# Side-chain substitutions in a minibinder designed against RsbS

The target was the antagonist protein RsbS from Rhodospirillales, possibly a single domain of it, with the sequence: MEGVHILTVEGVLVVTLPGVTDDRMAERLVEEVAGRLVEHRARAVVIDVSNARLIDSFMGRVLEQMARTARLMGVEPMLTGMRPEVAITLIELGMTLGGIATALSLEHGLARLRERAGGRS

The starting design was a 63-residue minibinder with the sequence: SAAREIIEELLEFFFGLLDKSDEEVKEKMEKIVEEAREKGLSPELVHAALEQIVFRYKKKQEQ

Folding the sequences together gives this model.
């Protein structure tokens, strides 16, 4: 899957999106992430979109679907590094991304998930 | 449209708040988020956008 990187850090599945995404990537992303969440028994999934300059309505719906699936599996979903122009596009498209926590960067997101595991949040 | 109105506020926020104190920035962000909620838009997305604007602006200032 071109430009998408998936790795596990401290029980958190980290998915990094490329600068440009398409429908084929979105479809494969859902399948691969779901499999990896089970395989690694992840407690959270972080989708880092800091490199993404464009996210269309299809990818937005895919992200919402992935978040719903993660929650059903007991996995905390989080979106990190969303550029303002990407957020604006999602607002224009009427997306809510309800139930997905956000963080300023991958580093901030991982730090927050680490604090939550320690019961300090 | 409501979305366009809020987007214009985000752009004005970006260009018009360069010399504001942290407290003034926070107050403006809260007003924009509340306006978005009243207009039926996602306050979470609008808040995330505002946080990113501030974060990226401050990071650039450190350079």
């Amino acid at each position: 899957m071109e430009g998408v990187h998936i790795l596990t850090v401290e029980g958190v599945l980290v998915v990094t999106l490329p600068g440009v995404t398409d429908d084929r990537m979105a479809e494969r992303l859902v399948e691969e992430v779901a499999g990896r969440l089970v395989e690694h028994r992840a407690r959270a999934v972080v989708i880092d979109v800091s490199n993404a300059r464009l996210i269309d309505s299809f990818m937005g719906r895919v992200l919402e679907q992935m978040a719903r699936t993660a929650r059903l599996m007991g996995v905390e979903p989080m979106l990190t590094g969303m550029r303002p122009e990407v957020a604006i596009t999602l607002i224009e498209l009427g997306m809510t991304l309800g139930g997905i926590a956000t963080a300023l960067s991958l580093e901030h997101g991982l730090a927050r998930l680490r604090e939550r595991a320690g019961g300090r949040s | 449209s409501a979305a366009r109105e809020i987007i214009e506020e985000l752009l004005e926020f970006f260009f018009g708040l360069l010399d504001k104190s942290d407290e003034e920035v926070k107050e403006k962000m809260e007003k924009i988020v509340e306006e978005a909620r009243e207009k039926g838009l996602s306050p979470e997305l609008v808040h995330a956008a505002l946080e990113q604007i501030v974060f990226r602006y401050k990071k650039k200032q450190e350079q």

The site centred on a target helix bearing Pro84, Ala87, Ile88, Leu90, Ile91 and Glu92. Beside it lay loops containing Gly81 to Arg83 and Met95 to Leu104, with His108 on a further helix. The binder met this largely hydrophobic surface mainly through helix 3, with additional contacts from Ile7 in helix 1 and Ser42 in a loop.

All structures and effects on binding described here were predicted by computation, and none was measured experimentally. Each variant was made from, and compared with, the best design available at that point, termed the template.

## The central face of helix 3

The first variant combined Ala49Glu and Gln52Tyr. Binder Ala49 had only grazed target Pro84 and Ala87, whereas Gln52 had rested against target Met82, Pro84 and Leu104 and hydrogen-bonded to the Leu104 backbone. The pair was predicted to be strongly deleterious, and no reliable complex was obtained. A charge forced into hydrophobic surroundings or the loss of the glutamine amide could each have been responsible, but their effects could not be separated.

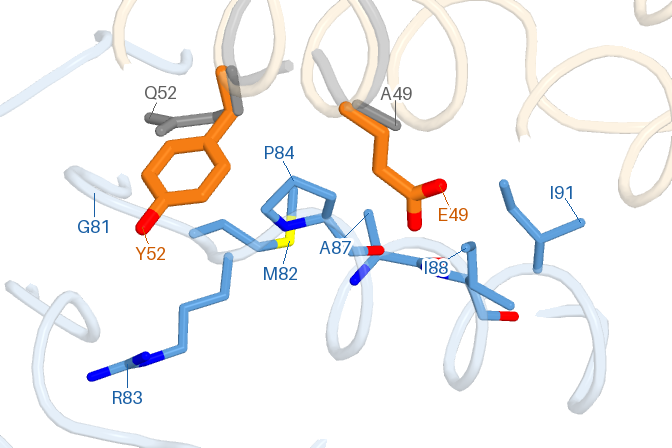
Ala49Glu and Gln52Tyr laid onto the template's pose, with old side chains in gray, new ones in orange and target residues, including Met82, Pro84 and Ala87, in blue. In every panel, a dashed line is a polar contact in that particular model; only those that persist from model to model count as bonds in the text.

Ala49Ile changed only the alanine that sat lightly against target Pro84 and Ala87. This substitution was expected to reduce affinity greatly. The binder could not be placed with confidence, which suggested that the position had too little room for a bulky side chain, even a hydrophobic one.

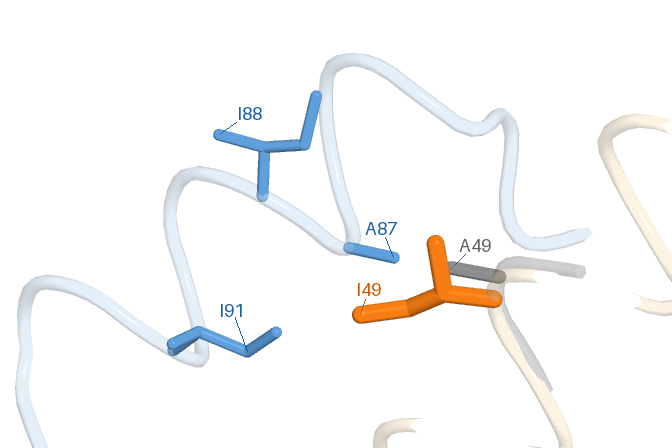
Ala49Ile beside target Ala87, Ile88 and Ile91.

One turn earlier in the helix, Leu45Met replaced a leucine nestled among target Met82, Leu90, Ile91, Met95, Thr96 and Leu97. A large reduction in affinity was predicted, and the binding mode became uncertain. Methionine is similar to leucine in size, but its unbranched, flexible chain may have filled this hollow less firmly.

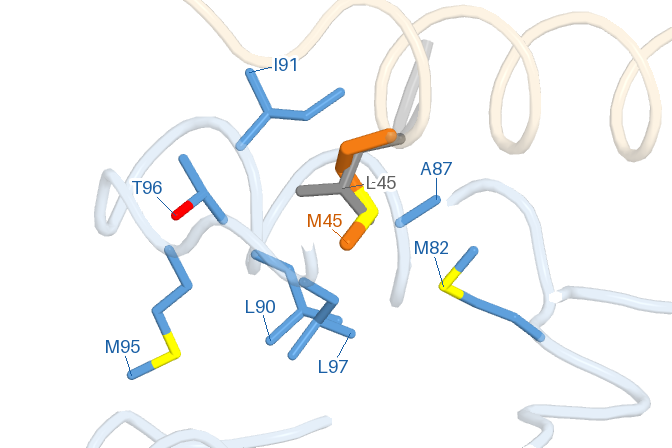
Leu45Met among target residues including Met82, Leu90, Ile91 and Met95.

Ala49Val exchanged the methyl group near target Pro84 and Ala87 for a small branched side chain. It was predicted to be highly deleterious, leaving the starting design as the template. Again no dependable pose emerged. The alanine's sparse contacts probably reflected a close approach of the two proteins, although the lower helix propensity of valine and isoleucine may also have mattered.

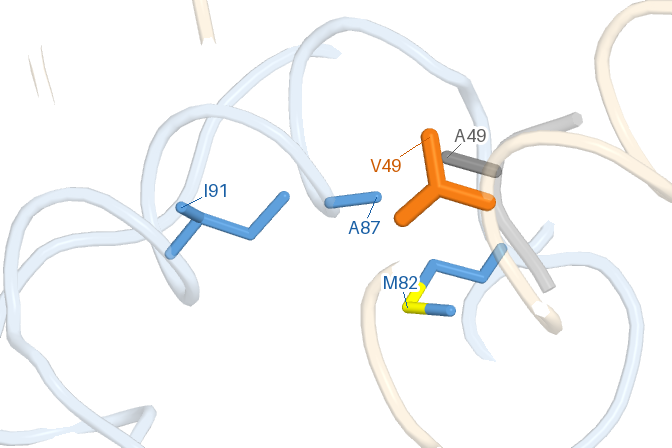
Ala49Val with target Met82, Ala87 and Ile91.

Ile53Tyr altered a binder residue that leaned on target Pro84. The substitution was expected to enhance affinity, and this variant became the template. The tyrosine kept the same partner, so no new contact accounted for the gain. Aromatic rings often stack well on proline, which offered a plausible explanation.

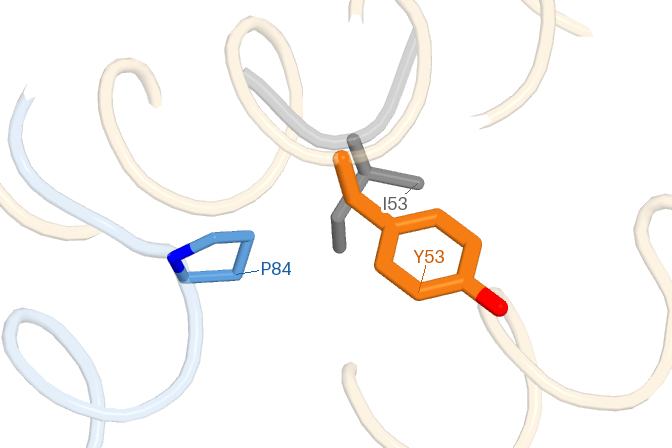
Ile53Tyr next to target Pro84.

## Helix 1, its neighbours and the loops

In the Tyr53 template, Ile7Leu reshaped a helix 1 side chain that contacted target Ile88, Ile91 and Glu92. The change was predicted to be deleterious. Leucine retained target Ile88 and Glu92 but lost Ile91, suggesting that the position of the branch determined how well the residue fitted the target helix.

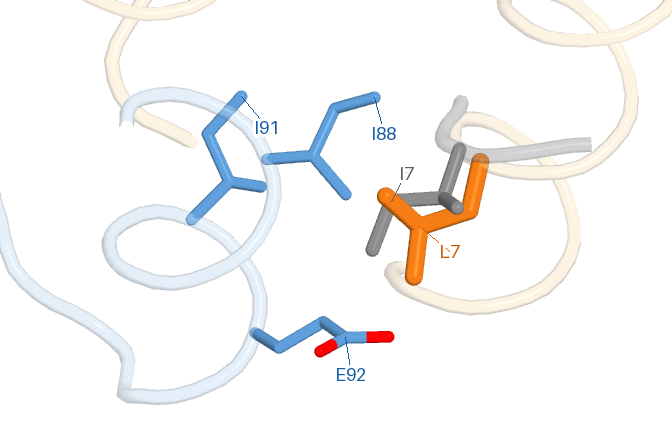
Ile7Leu facing target Ile88, Ile91 and Glu92.

Ser42His introduced a ring at the binder loop position that lay against target Thr96. Affinity was expected to fall sharply. The variant had no well-defined placement, perhaps because histidine was too large for the point where the two loops met.

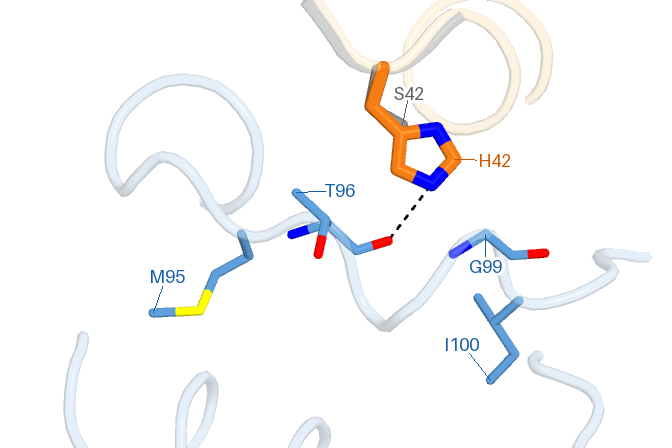
Ser42His near target Met95, Thr96, Gly99 and Ile100.

The next variant paired Leu10Ile in helix 1 with Val46Ala in helix 3. Binder Leu10 had brushed target Ile88 and Ile91, while Val46 had packed against the latter. Together the substitutions were predicted to be beneficial, and both entered the template.

Each new residue made only marginal contact, but the interface shifted elsewhere. Binder Ala49 settled onto target Pro84, Tyr53 reached target Ile88, and Arg56 formed a salt bridge with target Glu85. Meanwhile, binder Leu45, Gln52 and Arg56 lost their packing with target Thr96, Met82 and Arg83, respectively. Helix 3 may have reseated itself more favourably, although neither substitution could be credited alone.

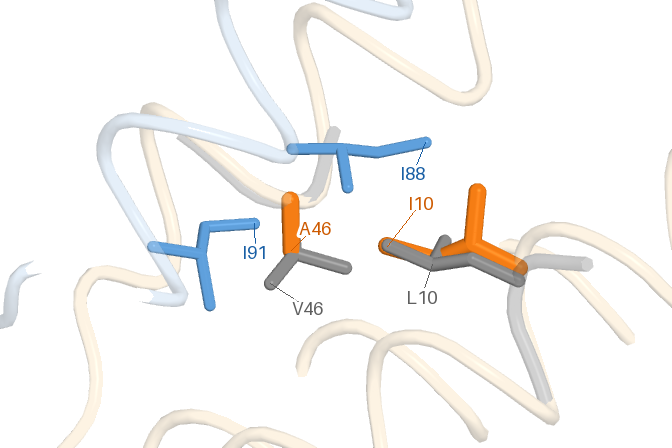
Leu10Ile and Val46Ala with target Ile88 and Ile91.

Lys20Met removed a charge from a binder loop residue that had no persistent contact with the target. It was expected to enhance affinity and was carried forward. The methionine also stayed clear of the target. Elsewhere, binder Gln52 regained target Met82, and binder Arg56 returned to target Arg83 while losing its salt bridge. These distant changes did not clearly explain the gain.

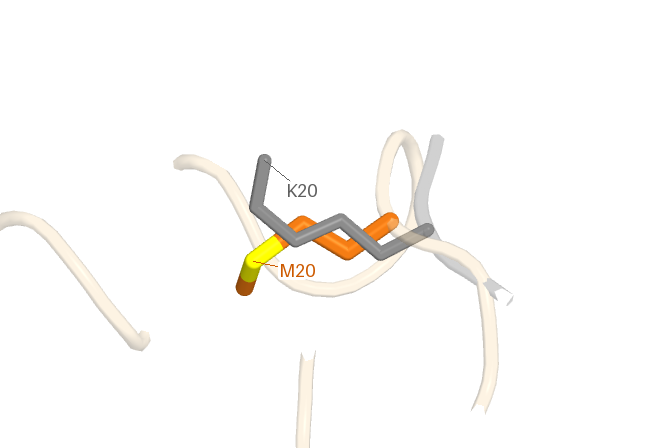
Lys20Met, with no target residue near enough to be drawn.

## The rim of the interface

Phe55Glu replaced a helix 3 ring that lay across target Leu104 and His108. The predicted effect was neutral, and the template was retained. Glutamate only skimmed target Leu104, while binder Arg56 left the like-charged target Arg83 and paired with Glu85. Either the ring had contributed little, or better electrostatics offset the lost packing.

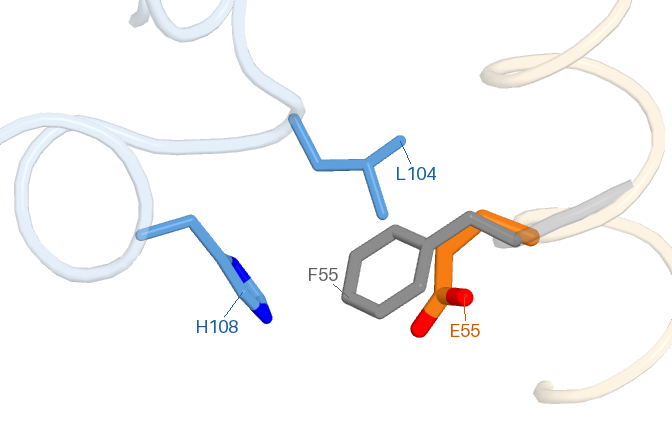
Phe55Glu beside target Leu104 and His108.

In helix 1, Leu11Tyr enlarged a residue that scarcely reached target Ile88. Affinity was expected to remain about the same, so the substitution was not kept. The tyrosine did pack against Ile88, but this added contact apparently brought no net advantage.

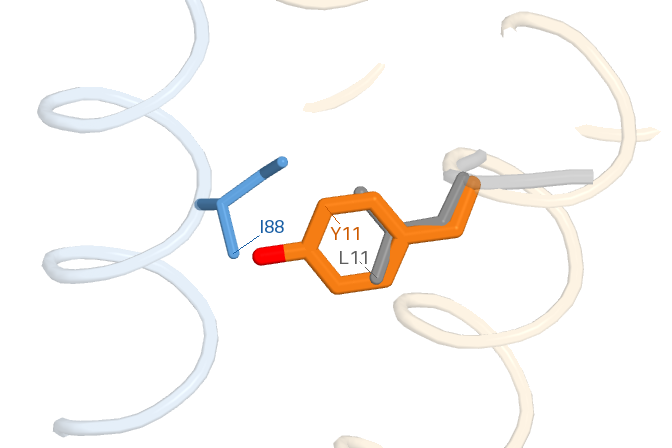
Leu11Tyr next to target Ile88.

Ala3Pro affected the beginning of helix 1, where alanine made glancing contact with target Ile91 and Glu92. It was predicted to be neutral and was not adopted. Proline made the same faint contacts and was probably tolerated because the first turn of a helix does not need its backbone amides as helical hydrogen-bond donors.

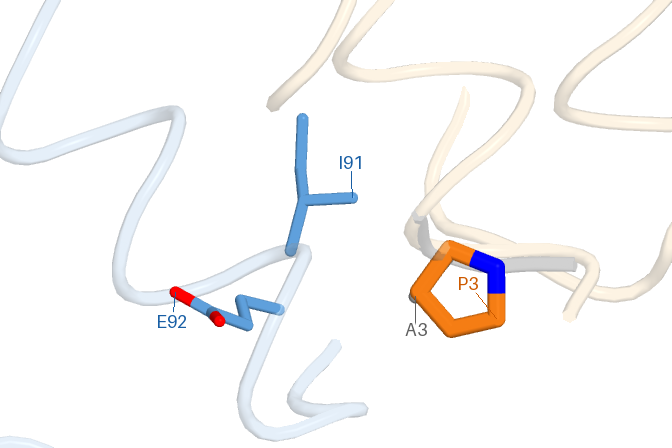
Ala3Pro near target Ile91 and Glu92.

Ala3Ile was then combined with Arg56Lys. Binder Ala3 lay at the fringe of target Ile91 and Glu92, and binder Arg56 packed against target Pro84 and Arg83 despite sharing the latter's charge. This variant was expected to reduce affinity substantially. The new isoleucine contacted target Glu92, but binder Ile7 lost target Ile91, and the lysine remained near the like charge without the arginine's packing. Disturbance at either end of the interface could have caused the decline.

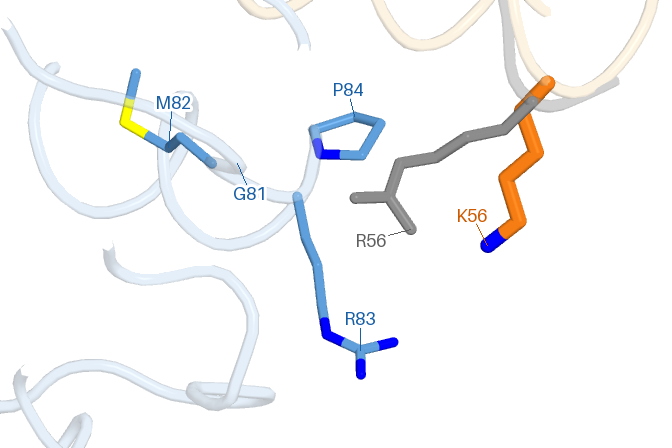
Arg56Lys with target Gly81, Met82, Arg83 and Pro84.

## The hydrophobic hollow and its surroundings

Arg4Met and Leu45Phe were introduced together. Binder Arg4, in helix 1, had little contact with target Glu92, while Leu45 sat against target Met82, Leu90 and Ile91. The combination was predicted to be neutral, and the template stood.

Binder Met4 remained peripheral, but Phe45 kept the leucine's partners and added target Leu79, Met95, Thr96, Leu97, Ile100 and Thr102. Binder Arg56 lost its packing with target Arg83. The hollow thus appeared to accept a larger, rigid group, making size an unlikely explanation for the earlier methionine result, although the template had since changed.

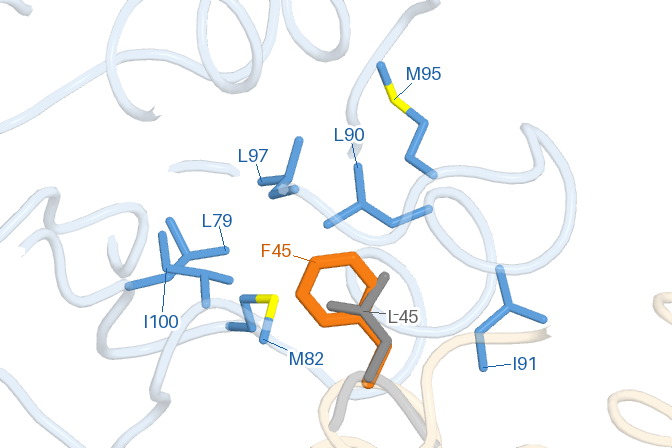
Leu45Phe among target residues including Leu79, Met82, Leu90, Ile91 and Ile100.

Another variant joined Ser42Asn with Gln52Asp. Binder Ser42 touched target Thr96, and binder Gln52 hydrogen-bonded to the backbones of target Met82 and Leu104 while packing against both and against Pro84. The prediction was strongly deleterious, with no trustworthy arrangement of the complex. Aspartate is shorter than glutamine and lacks its hydrogen-bond donor, while asparagine may have crowded the loop, so either could have been at fault.

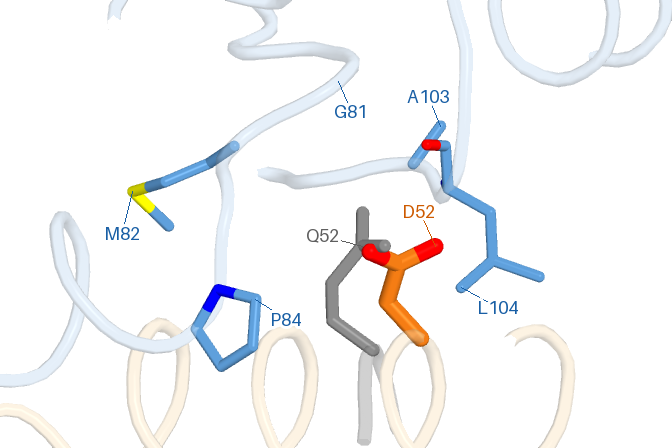
Gln52Asp laid onto the template's pose, with target residues including Met82, Pro84 and Leu104.

Ile7Phe placed an aromatic ring where the binder's isoleucine met target Ile88, Ile91 and Glu92. It was expected to reduce affinity severely, and the binder's position could no longer be assigned confidently. Taken with the leucine variant, this suggested a contact sensitive to both shape and volume.

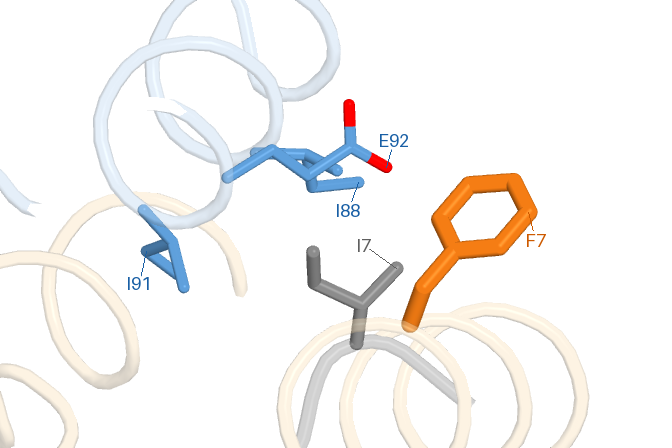
Ile7Phe against target Ile88, Ile91 and Glu92.

## The interface as a whole

The best design carried Leu10Ile, Lys20Met, Val46Ala and Ile53Tyr, giving the sequence: SAAREIIEEILEFFFGLLDMSDEEVKEKMEKIVEEAREKGLSPELAHAALEQYVFRYKKKQEQ

Together these substitutions were expected to enhance affinity greatly over the start, and the interface was modelled with confidence. In this complex, binder Ile10 and Tyr53 both rested on target Ile88, while binder Glu44, Ala48 and Glu51 met target Gly99, Thr102 and Leu104, respectively.

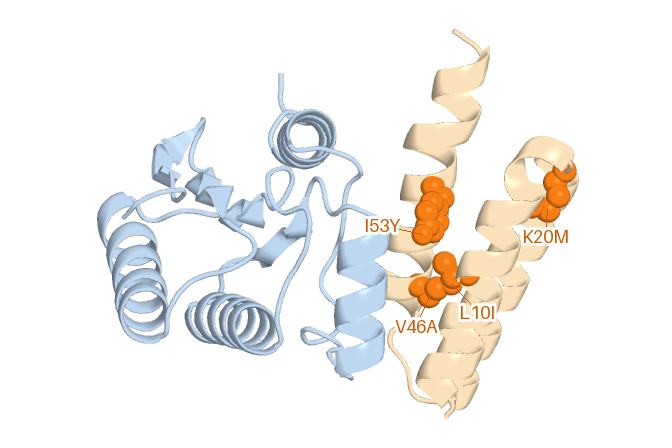
The whole final complex, with the target in pale blue, the binder in pale orange and side chains differing from the start as orange spheres.

Against this target, the predictions favoured a closely fitted helix 3. Binder position 45 suited leucine in the hollow lined by target Met82, Leu90 and Ile91, with phenylalanine apparently tolerated. Position 49 called for alanine, and position 53 for tyrosine against target Pro84. On the flanks, isoleucine was preferred at binder position 7 and a small serine at position 42. Binder Gln52, which bonded to the target backbone, and Arg56 also seemed worth preserving, although each was changed only alongside another residue. Ile10 and Ala46 were favoured as a pair, and Met20 for reasons that remained unclear.

The predictions argued against enlarging binder positions 42 and 49, placing methionine at 45, or exchanging Ile7 for leucine or phenylalanine. Rim positions 3, 11 and 55 each tolerated a marked change in chemistry, but added contact did not by itself improve predicted affinity.